Reshaping a nanobody against EthD, one variant at a time

The target is the ethyl tert-butyl ether degradation protein EthD from Stenotrophomonas chelatiphaga, and the binder is a nanobody. Both chains are numbered sequentially from their first residue, so nanobody positions don't follow an antibody numbering scheme.

Target, EthD: MLVSYAGRLGDRFDREYYMTRHIPMVEEAWMPLGLQSTDVLFSANGDQEIAAVCLCKFKTEGAMHAALSAPETVAIMSDIERFTDIAPTRRILAGP

Starting nanobody, the first baseline: EVQLVESGGGLVQAGGSLRLSCVASGITLSDLLLAWYRQPPGNERDWVATIYLDTINYADSVKGRFTVSRDNAKNTLYLQMNSLEPEDTATYYCWDFFNNIWGQGTLVTVSS

Predicted complex (target, then binder):
């Protein structure tokens, strides 16, 4: 699952909170449900329309469905306001 | 284009019931993670419920009183609200997790 925060360098995005608080929260909640990795990239400059992306890789499609259905996912969604005013978009992607 | 439009809000006495509707256009609801949120006057937006596939989760404050359902033929998400209390007064929003689309909201006022 690809998570995207659309925005520019001037938009509020607390990178330190994201890496040290939010991502660990996601991993704690979803790794028991089959999350394998979270690969985070930030915008290299302010001219790009993406502030951050996270590639959340799951063991199976079924594991992703279990994670998205879990009650812990509400806490993950509620934590977003602590580091950004940007509302993320999410896309389901398939590997080769 | 994906749009979500809420309706069914209004004034109701405590103990009453309302059913909210969220009609989607431009997307099929059955595969989405959808949520109901509410924003009480002068307060932050609160989570009410989520539906994903066959799984529904409720906030503790509404569990047993509120029921989420989906009508795929009408491409509509419902929130049945029973045993309403003055604390349920808020603007109610539906939300699409994957596309990050909010409806415009519908106001529910519960009088004592």
């Amino acid at each position: 699952m690809l998570v995207s925060y659309a925005g520019r360098l001037g938009d509020r995005f607390d990178r330190e909170y994201y890496m040290t608080r939010h991502i660990p929260m996601v991993e704690e909640a979803w790794m028991p449900l089959g999350l394998q990795s979270t690969d985070v990239l930030f915008s290299a400059n302010g001219d790009q329309e993406i502030a951050a992306v996270c590639l959340c890789k799951f063991k199976t499609e079924g594991a992703m469905h279990a994670a998205l259905s879990a009650p812990e996912t509400v806490a993950i969604m509620s934590d977003i306001e602590r580091f950004t005013d940007i509302a993320p978009t999410r896309r389901i992607l398939a590997g080769p | 284009e994906v749009q979500l439009v809420e309706s069914g809000g209004g004034l109701v006495q405590a103990g009453g019931s309302l059913r909210l509707s969220c009609v989607a256009s431009g997307i099929t609801l059955s595969d989405l993670l959808l949520a109901w949120y509410r924003q009480p006057p002068g307060n932050e937006r609160d989570w009410v419920a989520t539906i994903y596939l066959d799984t529904i989760n409720y906030a503790d404050s509404v569990k047993g009183r509120f029921t989420v359902s989906r009508d795929n033929a009408k491409n509509t998400l419902y929130l049945q609200m029973n045993s309403l209390e003055p604390e349920d007064t808020a603007t109610y929003y539906c939300w699409d997790f994957f596309n990050n689309i909010w409806g415009q909201g519908t106001l529910v006022t519960v009088s004592s």

Every structure and every outcome below is computed, not measured: binding was judged from modelled complexes and how favorable their interfaces looked, so whether any of these designs really binds is unknown.

The first variant carries F97V/F98V/N100D, all in CDR3. In the baseline, F97 sits against the target's L68, M77 and R90, and its backbone hydrogen-bonds to R90. F98 rests on L68, R90 and I92 and shares a backbone-to-backbone hydrogen bond with R90. N100 meets A87 and P88. Carrying F97V/F98V/N100D, the binder is predicted to bind far worse than the baseline, which stays as it was. The model no longer settles on a reliable placement for the three new residues. One likely factor is that F98V removes an aromatic ring from the surface formed by L68, R90 and I92.

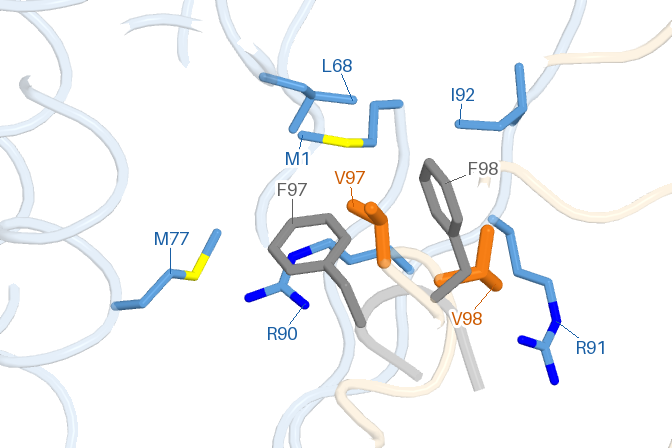
Close-up of F97V and F98V near the target's L68, M77, R90 and I92, with the old side chains in gray, the new ones in orange and the target's residues in blue. Here and below, any dashes link polar atoms that lie close in one sampled model; the text follows the consensus of the predictions, so the two can differ.

The next variant moves to CDR2 with L53Y/T55A. L53 leans on the target's H65, and T55 touches S69. Against the baseline, the L53Y/T55A variant wins on predicted affinity, so both substitutions are carried forward. Y53 still meets H65 and A55 still meets S69, while the neighboring Y52 loses its hydrogen bond to H65 and its contact with S69. The contact list therefore shrinks and doesn't explain the gain. Perhaps an aromatic ring at 53 simply suits H65 better than leucine does.

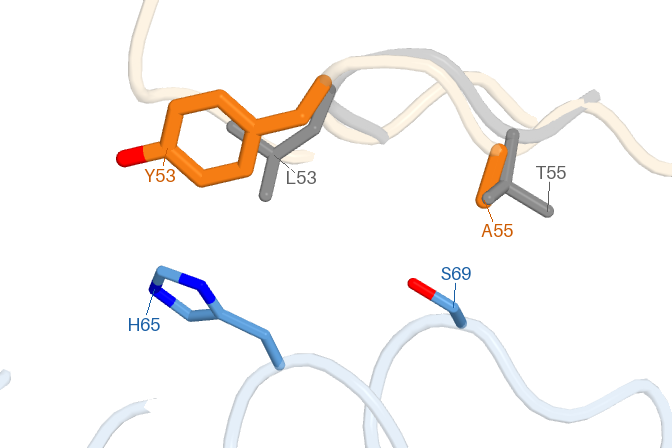
Close-up of L53Y and T55A beside the target's H65 and S69.

From this new baseline comes W95Q/N100F, again in CDR3. W95 lies against the target's M77, and N100 touches A87. W95Q/N100F vs. the baseline: predicted weaker, and neither substitution is kept. F100 reaches I80, A87 and P88, a broader nonpolar contact than N100 had. Q95, however, scarcely meets M77, and F98 loses a backbone hydrogen bond to R91. Swapping a large aromatic side chain for a polar one beside methionine probably costs more than F100 returns, though the two changes aren't separated.

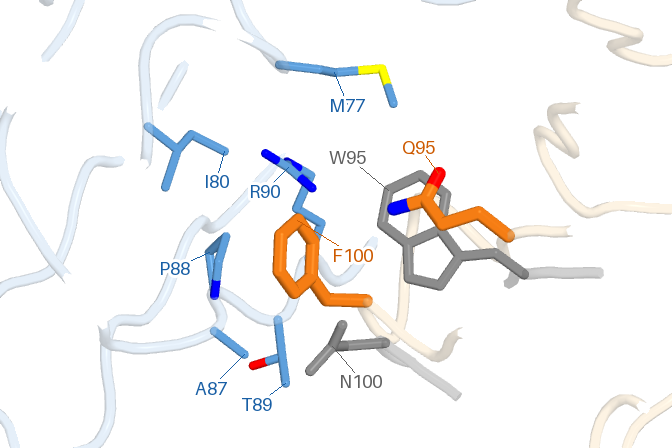
Close-up of W95Q and N100F, with the target's M77, I80, A87 and P88 among the residues drawn.

A55F/F97Y/F98E spans CDR2 and CDR3. A55 touches the target's S69. F97 covers L68, M77 and R90, with its backbone bonded to R90, while F98 covers L68, R90 and I92 and makes backbone hydrogen bonds to R90 and R91. Bearing the A55F/F97Y/F98E substitutions, the binder is predicted to bind the target far less strongly, and the baseline stands. None of the three new side chains has a dependable modelled position. F98E may be part of the problem, since it puts a charged group where an aromatic ring had faced L68 and I92.

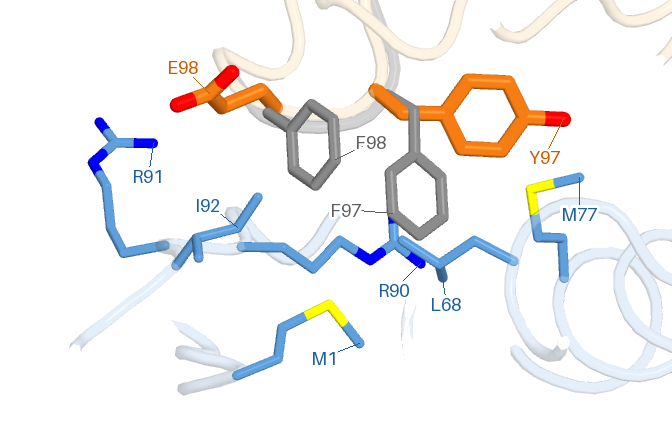
Close-up of F97Y and F98E laid onto the baseline's pose, near the target's L68, M77, R90 and I92.

Y52E/F97I pairs one position from each of the same two loops. Y52 in CDR2 lies on the target's H65 and L68. F97 in CDR3 meets L68, M77 and R90 and has its backbone hydrogen bond to R90. Predicted binding strength for the Y52E/F97I variant seems far lower than for the baseline, so nothing changes. The modelled complex becomes too uncertain to assign contacts to E52 or I97. A plausible cost is the negative charge at 52, a poor match for the nonpolar L68.

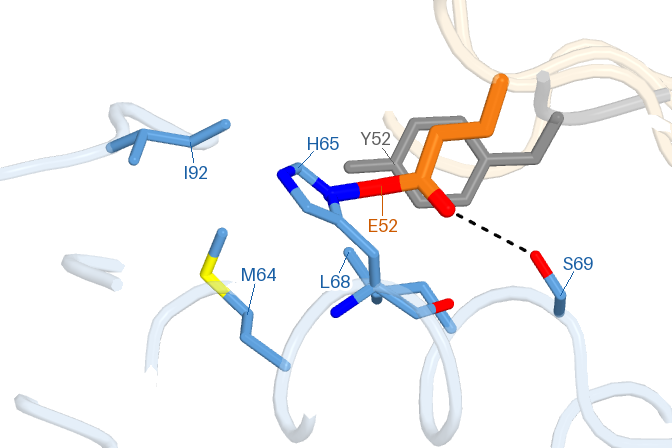
Close-up of Y52E around the target's H65, L68 and S69.

Y53H/N57L stays within CDR2. Y53 rests on the target's H65, and the N57 side chain hydrogen-bonds to the backbone of S69. Carrying Y53H/N57L, the binder is expected to bind far worse than the baseline, which is retained. Neither new residue can be placed with confidence. Leucine can't form a side-chain hydrogen bond, so the link from N57 to S69 can't be replaced in kind, which may account for part of the loss.

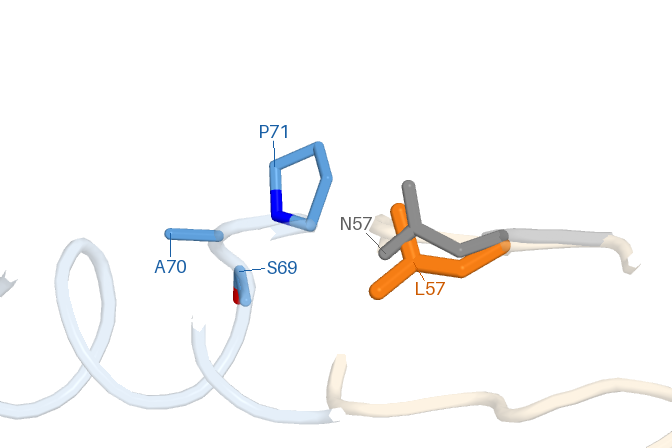
Close-up of N57L laid onto the baseline's pose, beside the target's S69, A70 and P71.

T50I/I56T/F97A changes two CDR2 positions and one in CDR3. T50 only grazes the target's V74, and I56 has no steady contact. F97 covers L68, M77 and R90, with a backbone hydrogen bond to R90. Against the baseline, the T50I/I56T/F97A variant wins on predicted affinity by a large margin, and all three substitutions are carried forward alongside Y53 and A55.

The binder shifts on the target. I50 now rests on S69, T56 lightly touches S69, and A97 keeps only M77. W47 and N57 both gain P71, and A55 reaches H65. In exchange, L33 leaves L68, E44 is no longer close to the like-charged E81, and F98 gives up its backbone-to-backbone bond with R90, although its backbone still hydrogen-bonds to R90. The smaller side chain at 97 may help the binder settle into this arrangement, but the three edits came together and none can claim the gain.

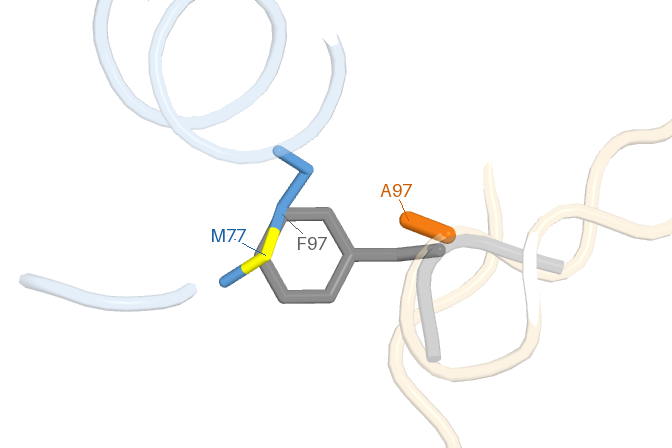
Close-up of F97A at the target's M77, with the old binder laid onto the new pose.

L33F/N57G is built on that shifted baseline. L33, in CDR1, now sits against the target's M77. The N57 side chain hydrogen-bonds to the backbone of S69 and also touches P71. L33F/N57G vs. the baseline: predicted far weaker, and both substitutions are dropped. The model offers no trustworthy contacts for either one. Glycine has no side chain with which to keep the S69 bond or the P71 contact, a likely contributor.

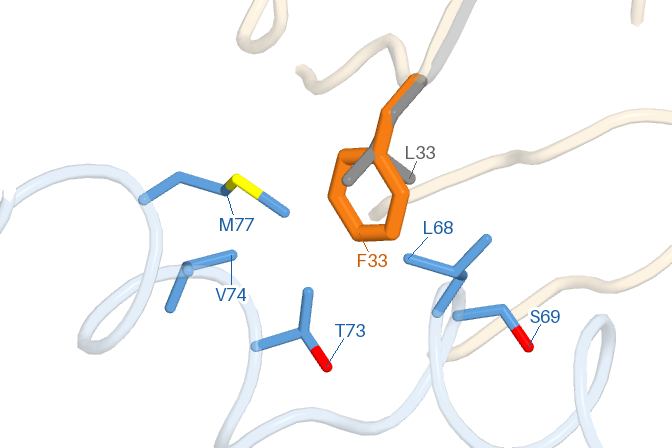
Close-up of L33F laid onto the baseline's pose, near the target's L68, V74 and M77.

I50T/Y52L/Y53L replaces three CDR2 residues. I50 meets the target's S69, Y52 lies on H65 and L68, and Y53 lies on H65. Bearing the I50T/Y52L/Y53L substitutions, the binder is predicted to bind the target far less strongly, leaving the baseline in place. The new side chains have no settled positions. Two aromatic rings disappear from the surface around H65 at once, which probably matters, though the share of each edit is unknown.

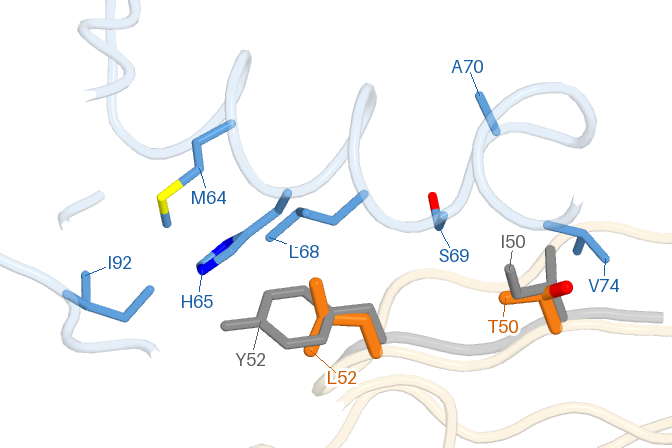
Close-up of I50T and Y52L near the target's H65, L68, S69 and V74.

L33K/Y53V combines CDR1 and CDR2. L33 touches the target's M77, and Y53 touches H65. Modelled binding strength for the L33K/Y53V variant seems far lower than for the baseline, and neither edit is kept. Confidence in the docked arrangement disappears. Lysine brings a positive charge to a spot where leucine had met the nonpolar M77, and valine removes the ring beside H65; either could contribute.

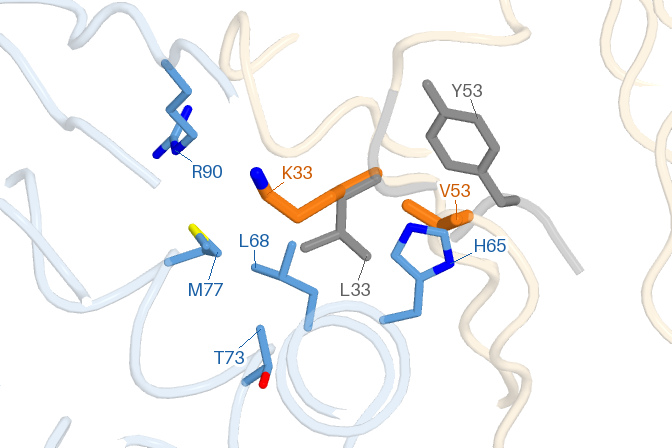
Close-up of L33K and Y53V laid onto the baseline's pose, with the target's H65, L68 and M77 among the residues drawn.

I50L/Y52V returns to CDR2. I50 rests on the target's S69, and Y52 covers H65 and L68. Carrying I50L/Y52V, the binder is predicted to bind far worse than the baseline, which is unchanged. Neither L50 nor V52 finds a reliable position. Since I50L is a mild swap between nonpolar side chains of equal size, the loss of the large aromatic ring at 52 looks the likelier cause, but this variant can't prove it.

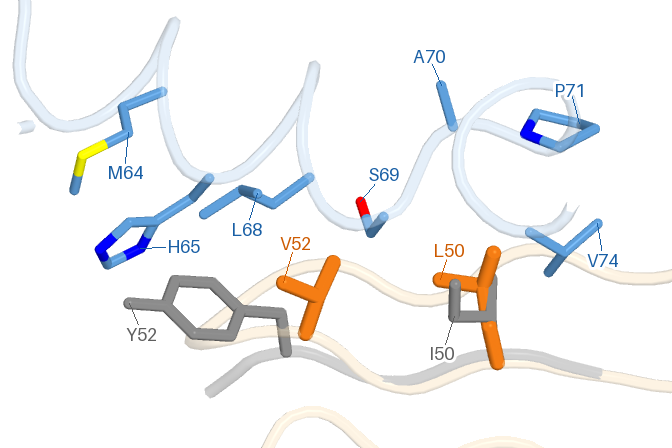
Close-up of I50L and Y52V laid onto the baseline's pose, near the target's H65, L68 and S69.

A55R/F98L touches CDR2 and CDR3. A55 sits by the target's H65. F98 covers L68, M77 and R90, and its backbone hydrogen-bonds to R90. Against the baseline, the A55R/F98L variant loses on predicted affinity by a wide margin, so neither substitution goes forward. The contacts of R55 and L98 can't be read with any certainty. Leucine is nonpolar like phenylalanine but lacks its ring, while arginine adds both bulk and charge beside H65. Either change may hurt.

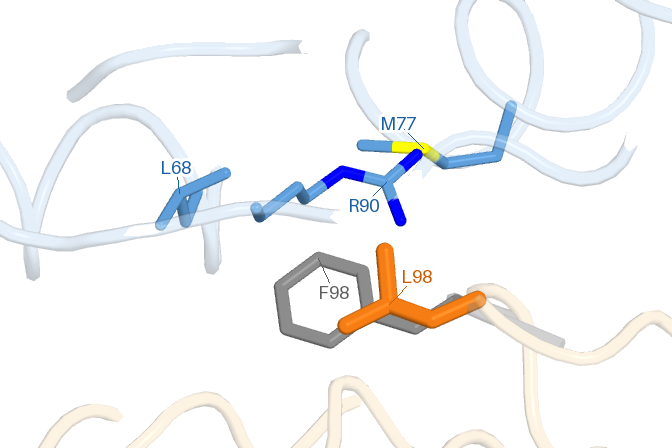
Close-up of F98L laid onto the baseline's pose, beside the target's L68, M77 and R90.

L33E/Y53L again joins CDR1 and CDR2. L33 is in contact with the target's M77, and Y53 with H65. L33E/Y53L vs. the baseline: predicted far weaker, and the baseline holds. Both new residues lack a dependable placement in the model. A negative charge at 33 is a poor partner for M77, which may explain some of the drop.

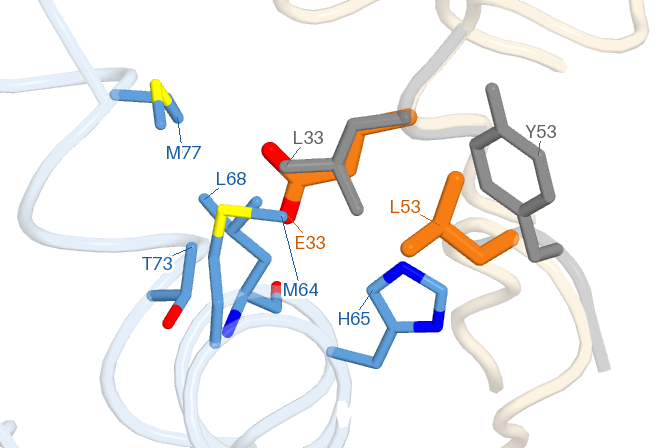
Close-up of L33E and Y53L laid onto the baseline's pose, near the target's H65, L68 and M77.

Y52R/A97F changes one residue in CDR2 and restores the starting residue at 97 in CDR3. Y52 covers the target's H65 and L68, and A97 touches M77. Bearing the Y52R/A97F substitutions, the binder is expected to bind the target far less strongly, and both are set aside. Neither side chain settles in the model. Arginine places a positive charge against L68 and near H65, a plausible penalty, while the larger ring at 97 may not fit the shifted arrangement.

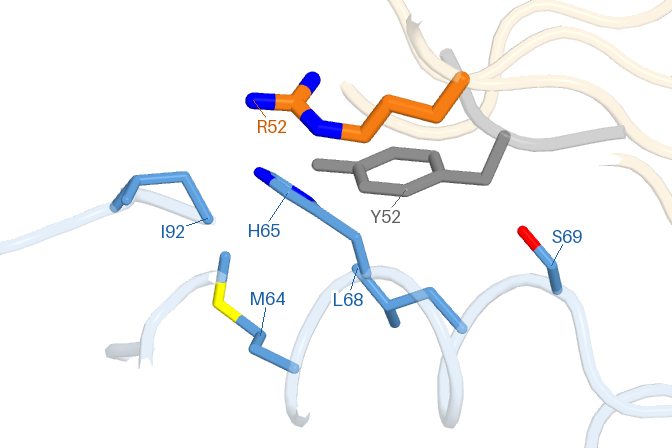
Close-up of Y52R around the target's H65, L68 and S69.

L33F/N57H revisits positions in CDR1 and CDR2. L33 lies against the target's M77. The N57 side chain bonds to the backbone of S69 and touches P71. Predicted binding strength for the L33F/N57H variant seems far lower than for the baseline, which carries on unaltered. No reliable contacts emerge for F33 or H57. Histidine can still hydrogen-bond in principle, so the contacts alone don't explain this result.

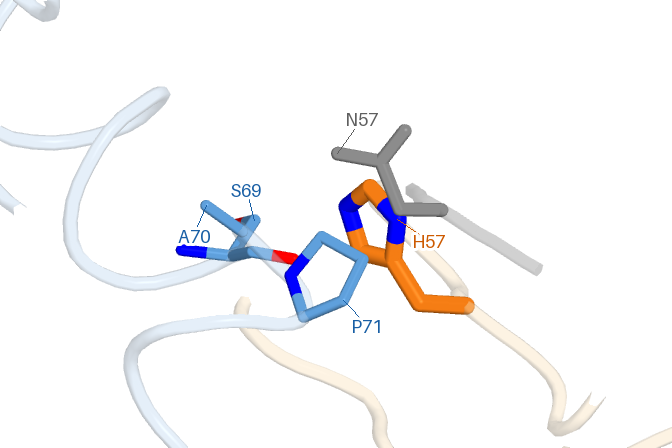
Close-up of N57H beside the target's S69, A70 and P71.

Y52W/A97S/F98V alters one CDR2 position and two in CDR3. Y52 rests on the target's H65 and L68, and A97 on M77. F98 covers L68, M77 and R90, with its backbone bonded to R90. Carrying Y52W/A97S/F98V, the binder is predicted to bind far worse than the baseline, so all three edits are discarded. The modelled interface loses its definition. Tryptophan keeps an aromatic group at 52, so the missing ring at 98 is the more obvious suspect, without being isolated.

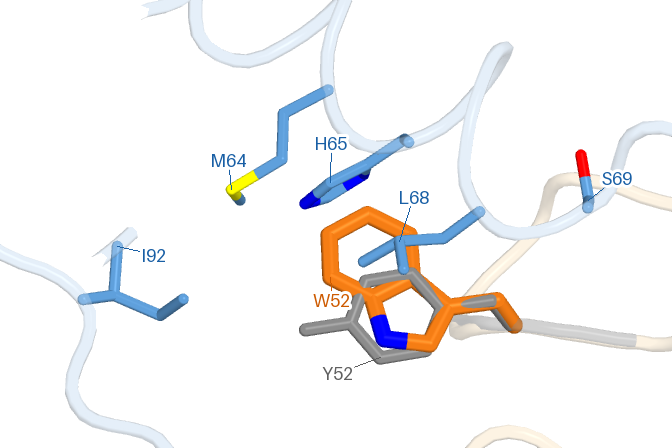
Close-up of Y52W laid onto the baseline's pose, near the target's H65, L68 and S69.

L33E/Y53W changes CDR1 and CDR2. L33 touches the target's M77, and Y53 touches H65. Against the baseline, the L33E/Y53W variant loses heavily on predicted affinity, and the baseline remains. Neither E33 nor W53 has a trustworthy position. Y53W preserves aromatic character, so the charge facing M77 may be the greater burden here.

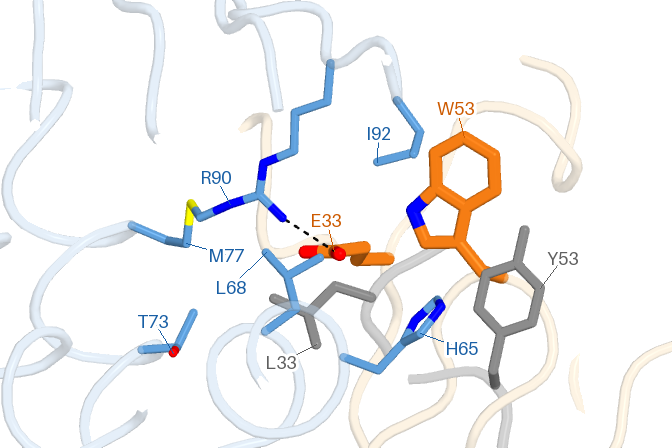
Close-up of L33E and Y53W, with the target's H65, L68 and M77 among the residues drawn.

Y53L/A55T puts the starting residues back at two CDR2 positions. Y53 and A55 both rest on the target's H65. Y53L/A55T vs. the baseline: predicted far weaker, and Y53 and A55 stay. This time the contacts can be read. L53 still meets H65, T55 meets S69 instead of H65, and Y37 gains V74. Losing the ring at 53 may matter, but these modest changes don't explain so large a drop.

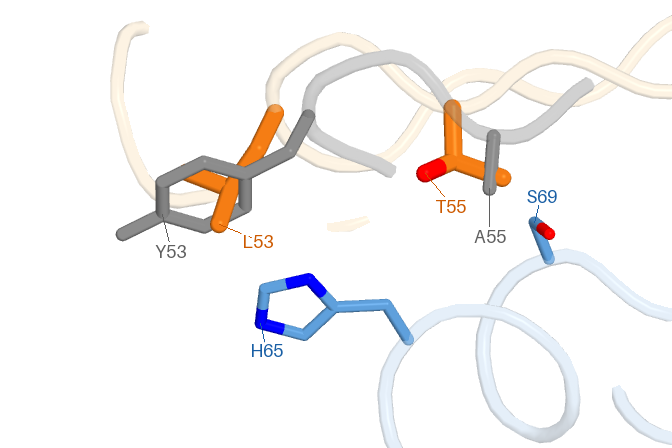
Close-up of Y53L and A55T beside the target's H65 and S69.

L33M/Y52F/Y53F makes three conservative changes in CDR1 and CDR2. L33 touches the target's M77, Y52 covers H65 and L68, and Y53 covers H65. Bearing the L33M/Y52F/Y53F substitutions, the binder is predicted to bind the target far less strongly, and none is adopted. The model can't place the new residues reliably. Both phenylalanines keep the ring but lose tyrosine's polar hydroxyl, which may count near H65, though no recorded contact in the baseline shows it.

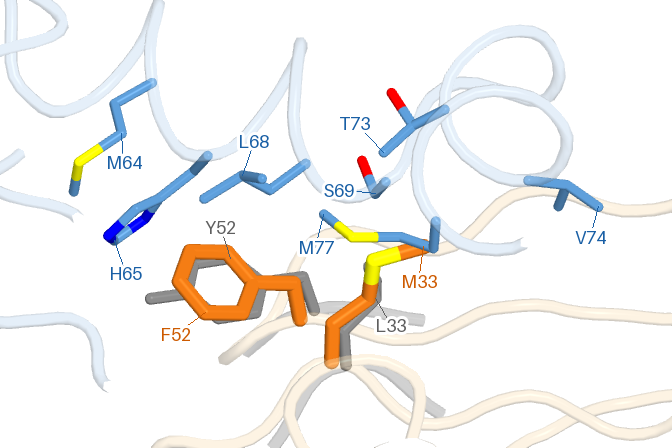
Close-up of L33M and Y52F near the target's H65, L68, S69 and M77.

The best design overall is therefore the one reached with T50I/I56T/F97A on top of L53Y/T55A. It is predicted to bind far better than the starting nanobody, with only moderate confidence in its modelled interface.

Final nanobody: EVQLVESGGGLVQAGGSLRLSCVASGITLSDLLLAWYRQPPGNERDWVAIIYYDATNYADSVKGRFTVSRDNAKNTLYLQMNSLEPEDTATYYCWDAFNNIWGQGTLVTVSS

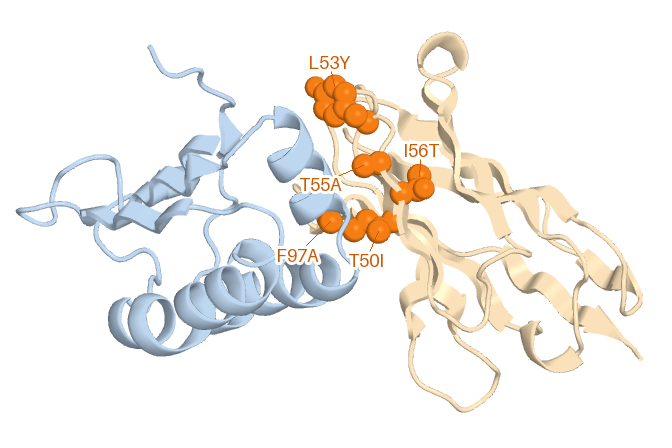
The whole final complex, with the target in pale blue, the binder in pale orange and the side chains that differ from the start shown as orange spheres.

What does this target seem to want? The predictions favor a mostly nonpolar, aromatic-rich binder surface over the target's H65, L68, P71, V74 and M77, plus a few hydrogen bonds at S69 and R90. Almost every variant combined several edits, so these lessons describe patterns, not proven single effects.

In CDR2, the predictions favor tyrosine at both 52 and 53, facing H65, with Y52 also covering L68. Every replacement tried at 52 came with a large loss, and so did every replacement of Y53, phenylalanine and tryptophan included. Isoleucine at 50 and a small alanine at 55 belong to the best design, and the alternatives tried there fared far worse. N57 is best left alone: its side chain bonds to the backbone of S69, and leucine, glycine and histidine all appeared in losing variants.

In CDR1, leucine at 33 suits M77 better than anything tried, whether aromatic, charged or the similar methionine. In CDR3, F98 looks important for L68, M77 and R90, since valine, leucine and glutamate all accompanied large losses. Alanine at 97 fits the final arrangement, where phenylalanine and serine did not help. Tryptophan at 95, which meets V74 and M77, is also worth keeping, as its one replacement, glutamine, came with a weaker prediction.

The main things to avoid are charged side chains at 33, 52, 55 and 98, and the loss of aromatic rings at 52, 53 and 98. Position 97 adds a caution: there the smaller side chain arrived with the largest predicted gain, so filling more space is not always better.